Variants of an antibody Fv against a molybdopterin synthase sulfur carrier subunit

The starting design was an antibody Fv that sat across a helical face and a neighbouring strand of its target, the molybdopterin synthase sulfur carrier subunit from the Bacteroidota/Chlorobiota group.

Target sequence: MGGSGGPLKIRVRLFASARELAGFETRELELPADGTLEDVWRQLESVNPAFERWKESTRFAVNQEYVRGGLRLRDGDEVAVLPPVSGG

Starting design: VH: QVQLVQSGAEVKKPGSSVKVSCKASGYTFSLYPISWVRQAPGQGLEWMGRIVPSIDVTNYAQKFQGRVTITADKSTSTAYMELSSLRSEDTAVYYCARGGNTPGSVNALDYWGQGTTVTVSS VL: QSVLTQPPSASGTPGQRVTISCSGSSSNIGNYGVNWYQQLPGTAPKLLIYDNNKRPRGVPDRFSGSKSGTSASLAISGLQSEDEADYYCAAADNNEAPIVFGGGIKLTVL

Structure prediction before any mutation:
């Protein structure tokens, strides 16, 4: 069952190699009303398929606190995308 | 039910431009990417580019960089593809197609428009 | 010419199993999921298989996909006359594009 109400709007902030892959540092991102970090990752894969290879090694912070992928996001959240320090 | 309905066939002269529309319905338009794929008569499928409206990003195939512009209007749930400086080899059927809704499927084109025939002749 | 290579044609008889191939490299099939499309004459392509071996709802289970190294295959079991179509593989490529199609293969059902 899809969420009722309009899409969430969050800000994504990309660091290091994630910024390089995407070609930007910060962007507003629309998500489903019940969106999670999984949805953020799905959208990054749409930006550059190379993100697909980094999913398991990348960390997230929501409003500057490290989190896991199941967290429901809220309108206005800032999601930091933190790739591994040494690359692939 | 997801649908992508494209604008009608066009006949164009060399050197002109064409803008094809793709009206989406049955899903939340802004949350899915839209790709444009063309197929010249008797030829294979060729990816031209896409727009990711949820984050306002476009990507273009190198072959079309500088000639193609892909846009989206969220208020009308419509994507557009404009191809400029048309030549006879741009004669093709132009499709819009939606990307998938799960990780690992976003580049899989799960719903397609009916196609728009563009004929470029003098 | 595509970085994903498919033979130009294949054939089979009703009831048999056919396998359609797609060859790539480490920059595409070796690193990314493979999608398959069926195009019946005069129609838009239809997604048959995504992420190597997954079927969208509505696609019969006689269609199956697999990948080994830098090559992918689409298998069609219980071949039917309506399976006569063009089949395209597709994948991301590090150097070319987020979506690259193979050249397509015309399947004839005899």
């Amino acid at each position: 069952m899809g969420g009722s109400g309009g899409p969430l709007k969050i800000r994504v902030r990309l660091f290091a190699s994630a910024r390089e892959l995407a070609g930007f540092e910060t962007r507003e991102l629309e998500l489903p009303a019940d969106g999670t970090l999984e949805d953020v990752w799905r959208q990054l894969e749409s930006v550059n398929p190379a993100f697909e290879r980094w999913k398991e090694s990348t960390r997230f912070a929501v409003n500057q606190e490290y989190v896991r992928g199941g967290l429901r996001l809220r309108d206005g959240d800032e999601v930091a995308v933190l790739p591994p320090v040494s690359g692939g | 039910q997801v649908q992508l309905v494209q604008s009608g066939a066009e006949v164009k002269k060399p050197g002109s431009s064409v803008k094809v529309s793709c009206k989406a319905s049955g899903y939340t338009f802004s949350l899915y990417p839209i790709s444009w794929v063309r197929q010249a008569p008797g030829q294979g499928l060729e990816w031209m580019g896409r727009i990711v409206p949820s984050i306002d990003v476009t990507n273009y195939a190198q072959k079309f960089q500088g000639r193609v512009t892909i846009t989206a209007d969220k208020s009308t749930s419509t994507a557009y593809m404009e191809l400029s400086s048309l030549r006879s080899e741009d004669t093709a059927v132009y499709y819009c197609a939606r990307g998938g809704n799960t990780p690992g499927s976003v580049n899989a084109l799960d719903y397609w428009g009916q196609g728009t025939t563009v004929t470029v002749s003098s | 010419q595509s970085v994903l290579t498919q033979p130009p044609s294949a054939s089979g008889t009703p009831g048999q199993r056919v396998t359609i191939s797609c060859s790539g490299s480490s920059s595409n099939i070796g690193n990314y999921g493979v999608n398959w499309y069926q195009q019946l004459p005069g129609t838009a392509p239809k997604l048959l298989i995504y992420d190597n071996n997954k079927r969208p709802r509505g696609v019969p289970d006689r269609f199956s996909g697999s990948k080994s190294g830098t090559s992918a295959s689409l298998a069609i079991s219980g071949l039917q006359s309506e399976d006569e179509a063009d089949y395209y593989c597709a994948a991301a490529d590090n150097n070319e594009a987020p979506i690259v199609f193979g050249g397509g293969i015309k399947l004839t059902v005899l």

All structures and binding outcomes were computed, and none was measured. Numbering is sequential along each chain; H: and L: mark the heavy and light chains, and target residues have no prefix.

CDR-H2 lay along the strand from R27 to E30 and also reached F24, Q43, S46 and V47. CDR-H1 met E30 to P32, framework residue H:K74 formed a salt bridge with E30, and CDR-H3 rested on R42 and E45. The light chain covered P49, A50 and R53.

Step 1. H:S54H, in CDR-H2, was predicted to impair binding severely. The serine had lain against E30, sharing a backbone-to-backbone hydrogen bond with it, and had also hydrogen-bonded to Q43. The variant could not be placed reliably on the target. A histidine ring was probably hard to accommodate where the two backbones ran so close.

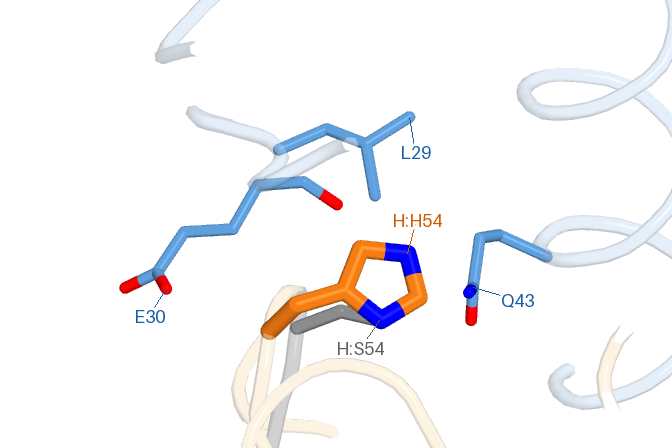
H:S54H laid onto the earlier pose near L29, E30 and Q43, with the old side chain gray, the new one orange and target residues blue. In every panel, a dashed line is a polar contact in that particular model; some don't hold up in repeat predictions, and the text doesn't count them.

Step 2. The combination of H:S30E, H:D56Y, H:V57L and L:N94T came out far behind in the prediction. The original residues had supplied, respectively, a hydrogen bond to E30, a backbone hydrogen bond to R27, packing against F24 and V47, and a hydrogen bond to R53. No dependable pose emerged. A glutamate beside E30 may have been repelled, but the loss could not be assigned to any one mutation.

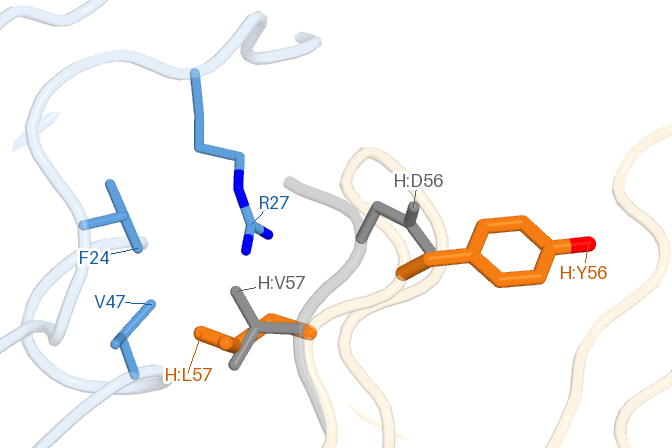
H:V57L and H:D56Y laid onto the earlier pose, with F24, R27 and V47.

Step 3. With H:Y32F, predicted binding was essentially unchanged, and the mutation was not kept. Neither ring made a lasting target contact from this CDR-H1 position, so removing the hydroxyl apparently cost the interface nothing.

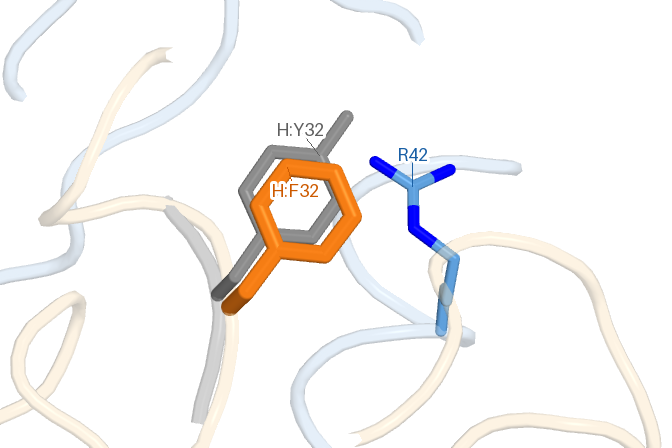
H:Y32F, shown with R42.

Step 4. Together, H:S30T, H:R50Q, H:S54Y and L:Y32D had a strongly negative predicted effect. H:S30 had hydrogen-bonded to E30, H:R50 to the S46 backbone, and H:S54 to E30 and Q43, while L:Y32 had covered P49 and A50 and bonded to R53. The variant's placement was too uncertain for new contacts to be read. With both strand and helix contacts at stake, the individual effects were inseparable.

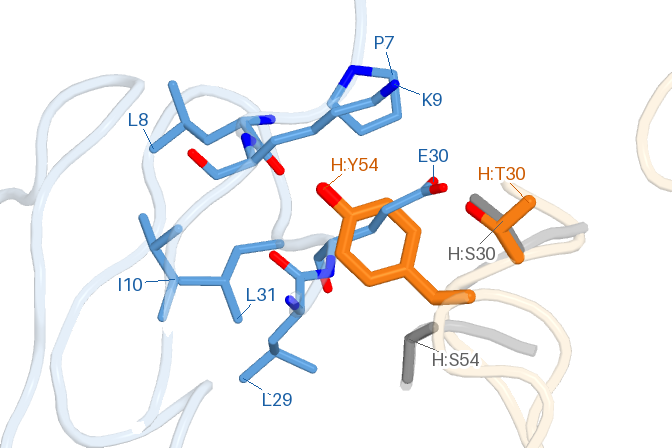
H:S54Y and H:S30T laid onto the earlier pose, with P7 to I10 and L29 to L31.

Step 5. The H:S54F variant was predicted to bind far more weakly. It gave no trustworthy pose to compare with the serine's fit against E30 and Q43. Phenylalanine is bulky and has no side-chain hydrogen-bonding group, and either property may have suited this polar spot poorly.

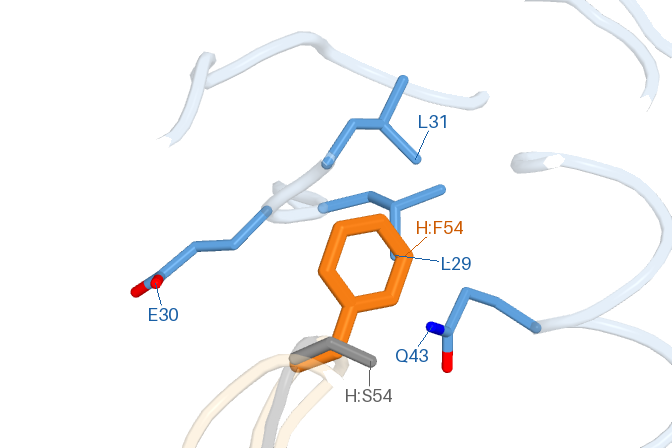
H:S54F laid onto the earlier pose, beside L29, E30, L31 and Q43.

Step 6. L:Y32L, in CDR-L1, reduced predicted binding. Tyrosine had lain over P49 and A50 and hydrogen-bonded to R53, whereas leucine only grazed P49. Hydrophobicity alone seemed insufficient, perhaps because a shorter, branched side chain could not match the broad face that an aromatic ring offers a proline.

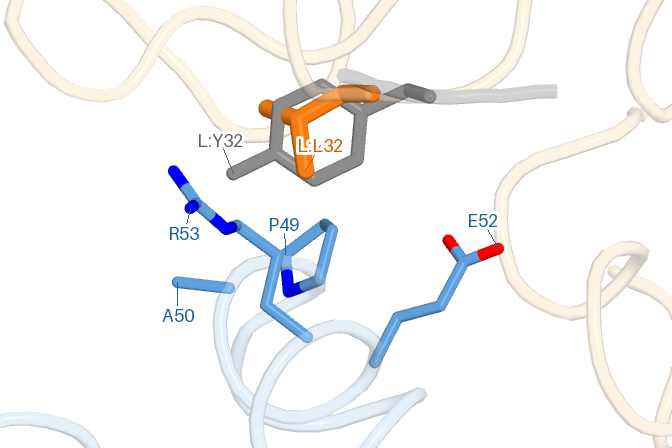
L:Y32L, with P49, A50, E52 and R53.

Step 7. L:N94D, in CDR-L3, improved predicted binding and entered the working design. The asparagine's hydrogen bond to R53 became a salt bridge. Aspartate has nearly the same shape, so it probably added attraction to the positively charged arginine without needing extra room.

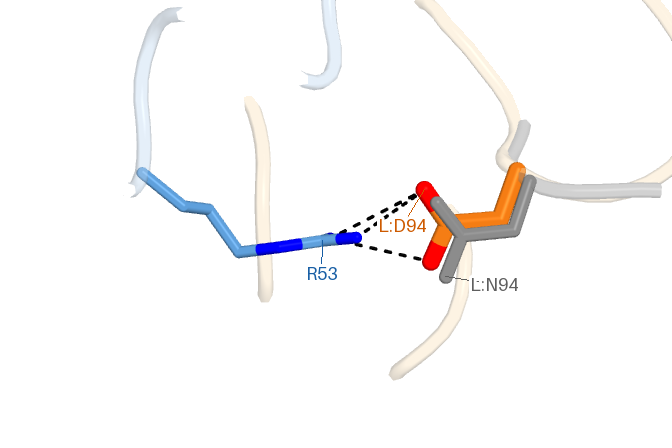
L:N94D, shown with R53.

Step 8. L:Y32W came out ahead in the prediction and was carried forward. Tryptophan still covered P49 and A50, and it packed against R53 in place of the tyrosine's hydrogen bond. The heavy-chain contacts shifted too: H:P33 met S46, H:V52 met V47, and H:R50 bonded to the V47 backbone, while H:S30 lost its bond to E30 and H:L31 its packing against target E30 and L31. The gain could have come from the larger ring or from this altered seating.

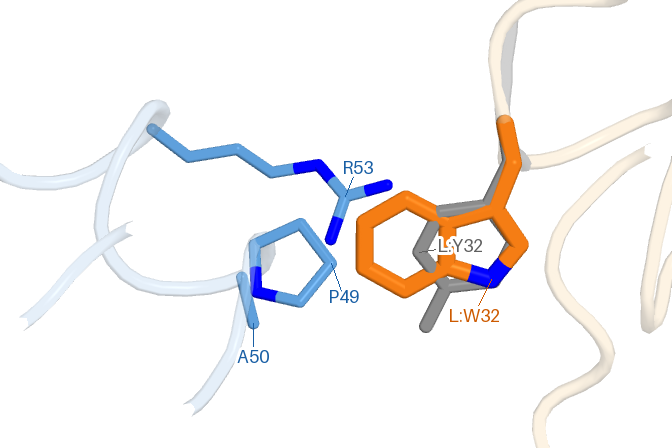
L:Y32W with P49, A50 and R53, the old binder laid onto the new pose.

Step 9. The predicted effect of H:N107H, in CDR-H3, was negative. Histidine packed against P49, which asparagine had only brushed, but the backbone hydrogen bond from H:G104 to E52 disappeared. Fitting the ring may have disturbed the loop by more than the added packing repaid.

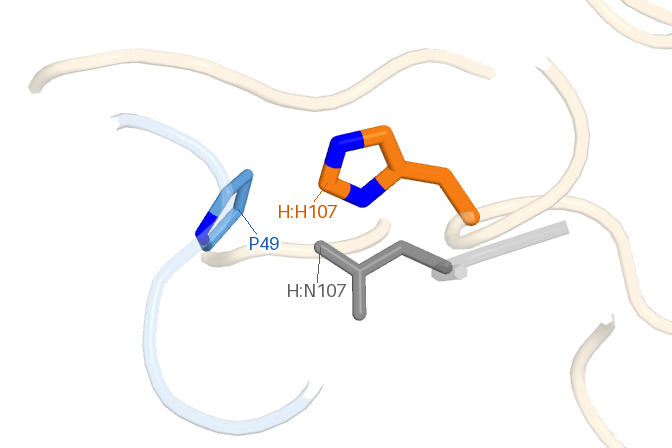
H:N107H, shown with P49.

Step 10. A variant carrying H:L31F, H:P33N, L:W32Y and L:P98G was predicted to bind more tightly and became the working design. In CDR-H1, H:F31 spread over target E30, L31 and P32, of which leucine had covered only P32, and kept the backbone bond to Q43. H:N33 retained the packing against S46 and added a hydrogen bond that a proline side chain cannot make. The restored L:Y32 extended its packing to E52 and hydrogen-bonded to R53 and the A50 backbone. In CDR-L3, L:G98 lightly touched P49, whereas the proline had by then no persistent contact. Elsewhere, H:N59 replaced H:R50 in bonding to the V47 backbone, H:R50 settled against S46, H:K74 traded packing against E30 for a salt bridge, and H:G104 lost its bond to E52. Broader packing and more polar pairing plausibly helped, though this step alone credited no single mutation.

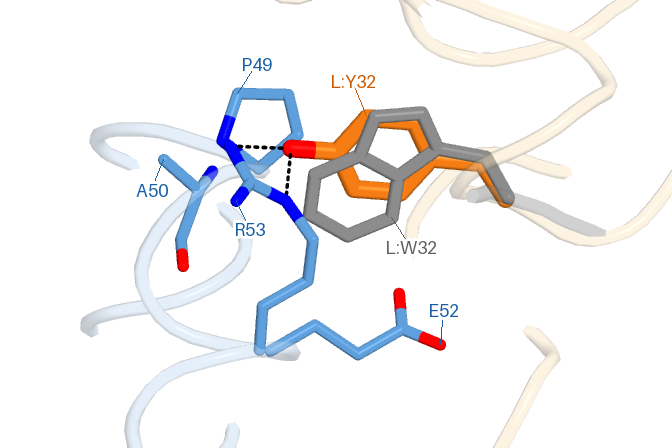
L:W32Y with P49, A50, E52 and R53, the old binder laid onto the new pose.

Step 11. L:Y32W, applied to this working design, sharply reduced predicted binding. Tryptophan covered the same four residues as tyrosine but made neither hydrogen bond, to R53 or to the A50 backbone. Packing of L:N31 against R53 and of H:R50 against S46 was also lost. Because the same mutation had been favorable in step 8, its effect evidently depended on the surrounding sequence. Tyrosine now had two hydrogen bonds to give up instead of one, which may partly explain the reversal.

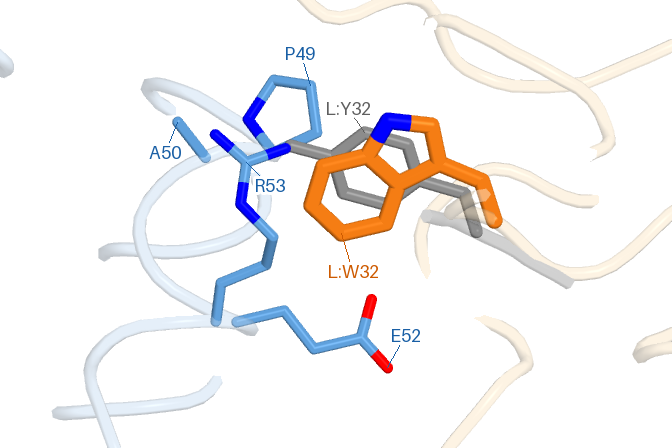
L:Y32W, with P49, A50, E52 and R53.

Step 12. H:D56Y, in CDR-H2, left predicted binding about the same and was not adopted. Both residues hydrogen-bonded to R27 through their own backbone, which probably explains why such a change in size and charge mattered so little.

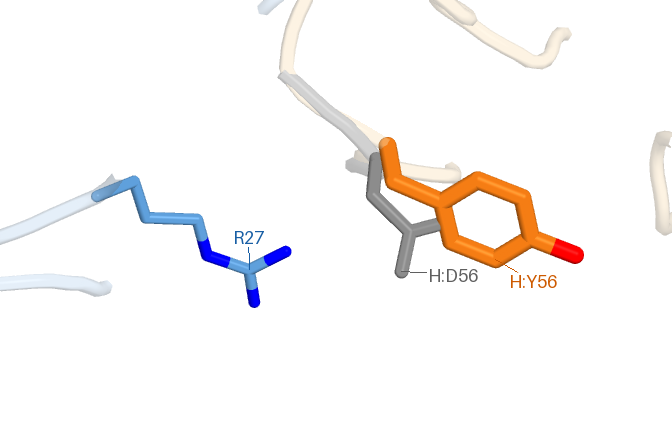
H:D56Y, shown with R27.

Step 13. H:S54Y on its own was predicted to impair binding. Tyrosine lay against K9, E28, L29 and E30 and hydrogen-bonded to E28, but the serine's backbone pairing with E30 and its bond to Q43 were gone. H:S30 gained packing against E30, while H:F31 lost its backbone bond to Q43, and H:D56 and H:V57 lost their contacts with R27. The ring seemed to find new surface at the expense of the loop's close fit along the strand.

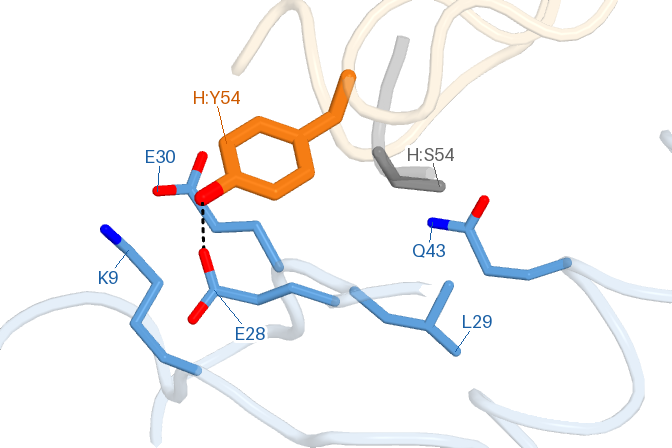
H:S54Y, with K9, E28, L29, E30 and Q43.

Step 14. H:N101G, in CDR-H3, came out about level in the prediction, leaving the working design as it was. Asparagine had only skimmed R42 and Q43, and glycine made no consistent contact. The H:G100 and H:T102 backbones gained hydrogen bonds to R42, and H:R50 gained one to the V47 backbone, while H:P103 stopped packing against R42 and L:Y32 against R53. These gains and losses may have roughly cancelled.

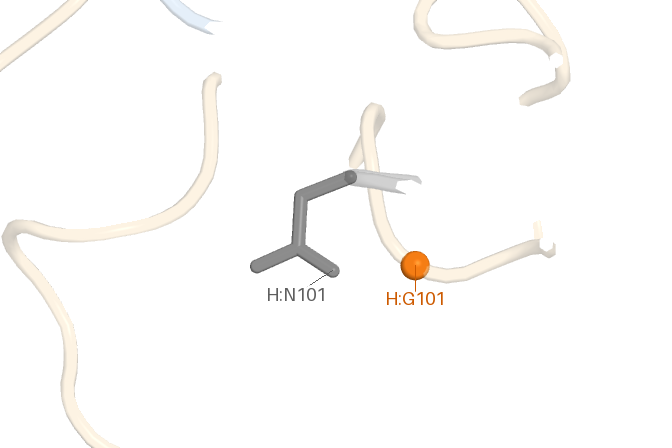
H:N101G, the old binder laid onto the new pose, with no target residue near enough to draw.

Step 15. For H:I55K, in CDR-H2, the predicted effect was large and negative. Isoleucine had nestled against F24, R27 and L29, with a backbone hydrogen bond to R27. The lysine variant could not be positioned with confidence. A positive charge was presumably unwelcome on a hydrophobic patch bordered by an arginine.

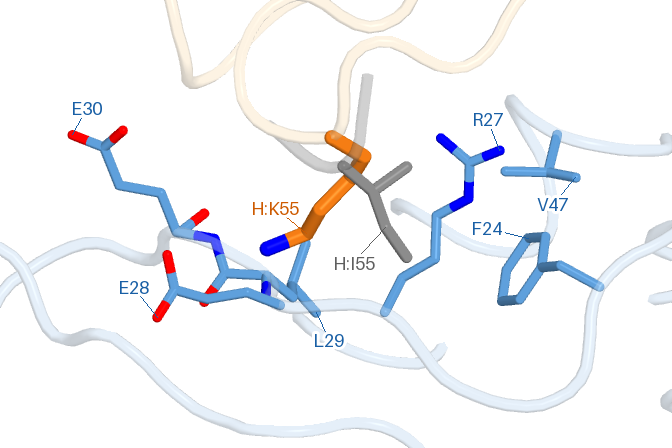
H:I55K laid onto the earlier pose, with F24, R27 to E30 and V47.

Step 16. H:N59V had no appreciable predicted effect and was not retained. This CDR-H2 asparagine had hydrogen-bonded to the V47 backbone; valine made only glancing contact with V47, and H:R50 lost its packing against S46. The contacts did not explain the neutral result, unless both interactions contributed little.

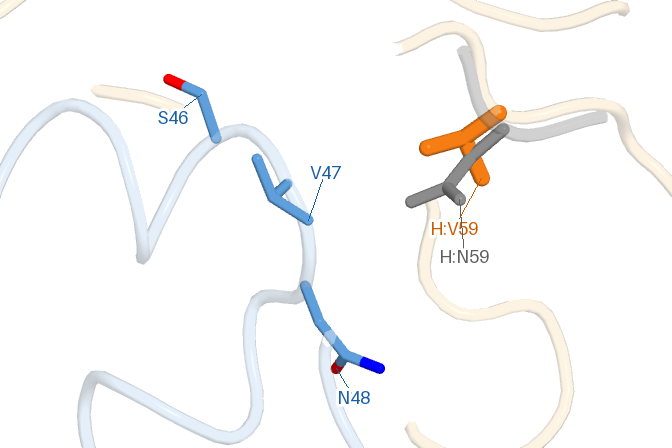
H:N59V, with S46, V47 and N48.

Step 17. H:S54D greatly reduced predicted binding. Aspartate packed against L29 and E30 and hydrogen-bonded to Q43 and the E30 backbone, but it lacked the serine's backbone-to-backbone bond and brought a negative charge close to that of E30. As in step 13, H:F31 lost its bond to Q43, and H:D56 and H:V57 their contacts with R27. Repulsion and a disturbed loop probably outweighed the remaining hydrogen bonds.

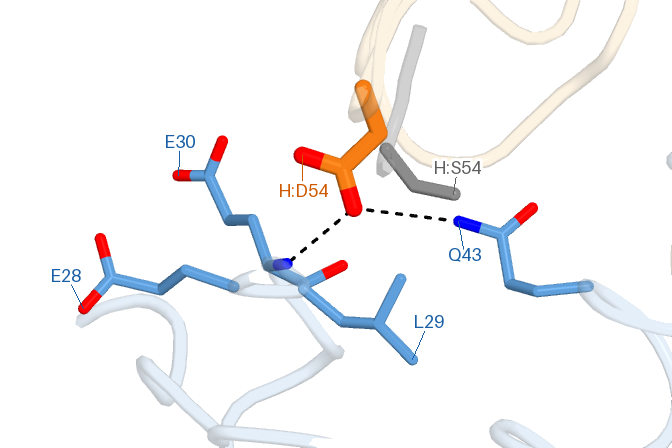
H:S54D, with E28, L29, E30 and Q43.

The best design overall was that of step 10, which came out far ahead of the start in the prediction and had a confidently modelled interface. It differed from the start by H:L31F, H:P33N, L:N94D and L:P98G.

Final design: VH: QVQLVQSGAEVKKPGSSVKVSCKASGYTFSFYNISWVRQAPGQGLEWMGRIVPSIDVTNYAQKFQGRVTITADKSTSTAYMELSSLRSEDTAVYYCARGGNTPGSVNALDYWGQGTTVTVSS VL: QSVLTQPPSASGTPGQRVTISCSGSSSNIGNYGVNWYQQLPGTAPKLLIYDNNKRPRGVPDRFSGSKSGTSASLAISGLQSEDEADYYCAAADDNEAGIVFGGGIKLTVL

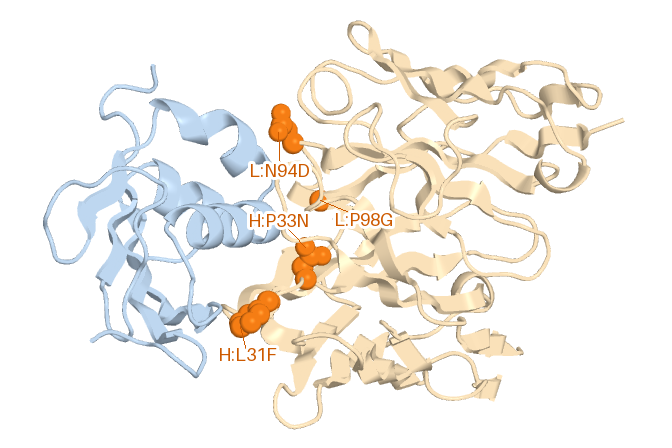
The whole final complex, with the target pale blue, the binder pale orange and side chains that differ from the start as orange spheres.

Along the target's strand, the predictions favored a closely fitted CDR-H2. That meant a small, uncharged serine at H:54, pairing with the E30 backbone and bonding to Q43, and a hydrophobic isoleucine at H:55 against F24 and L29. Histidine, phenylalanine, tyrosine and aspartate at H:54 were all disfavored, as was lysine at H:55. Nearby, an aromatic H:F31 over E30 to P32 and a polar H:N33 at S46 belonged to the favored combination, although neither they nor L:G98 were tested alone.

Around P49 to R53, the predictions favored an acidic residue at L:94 to pair with R53 and an aromatic ring at L:32. Tyrosine was preferred there when it could make both hydrogen bonds, and tryptophan only in the earlier background; leucine at L:32 and histidine at H:107 were changes to avoid. The single mutations tried at H:32, H:56, H:59 and H:101 made little predicted difference. Overall, the predictions favored complementing the target's charges and preserving the backbone hydrogen bonds along its strand over simply adding side-chain bulk.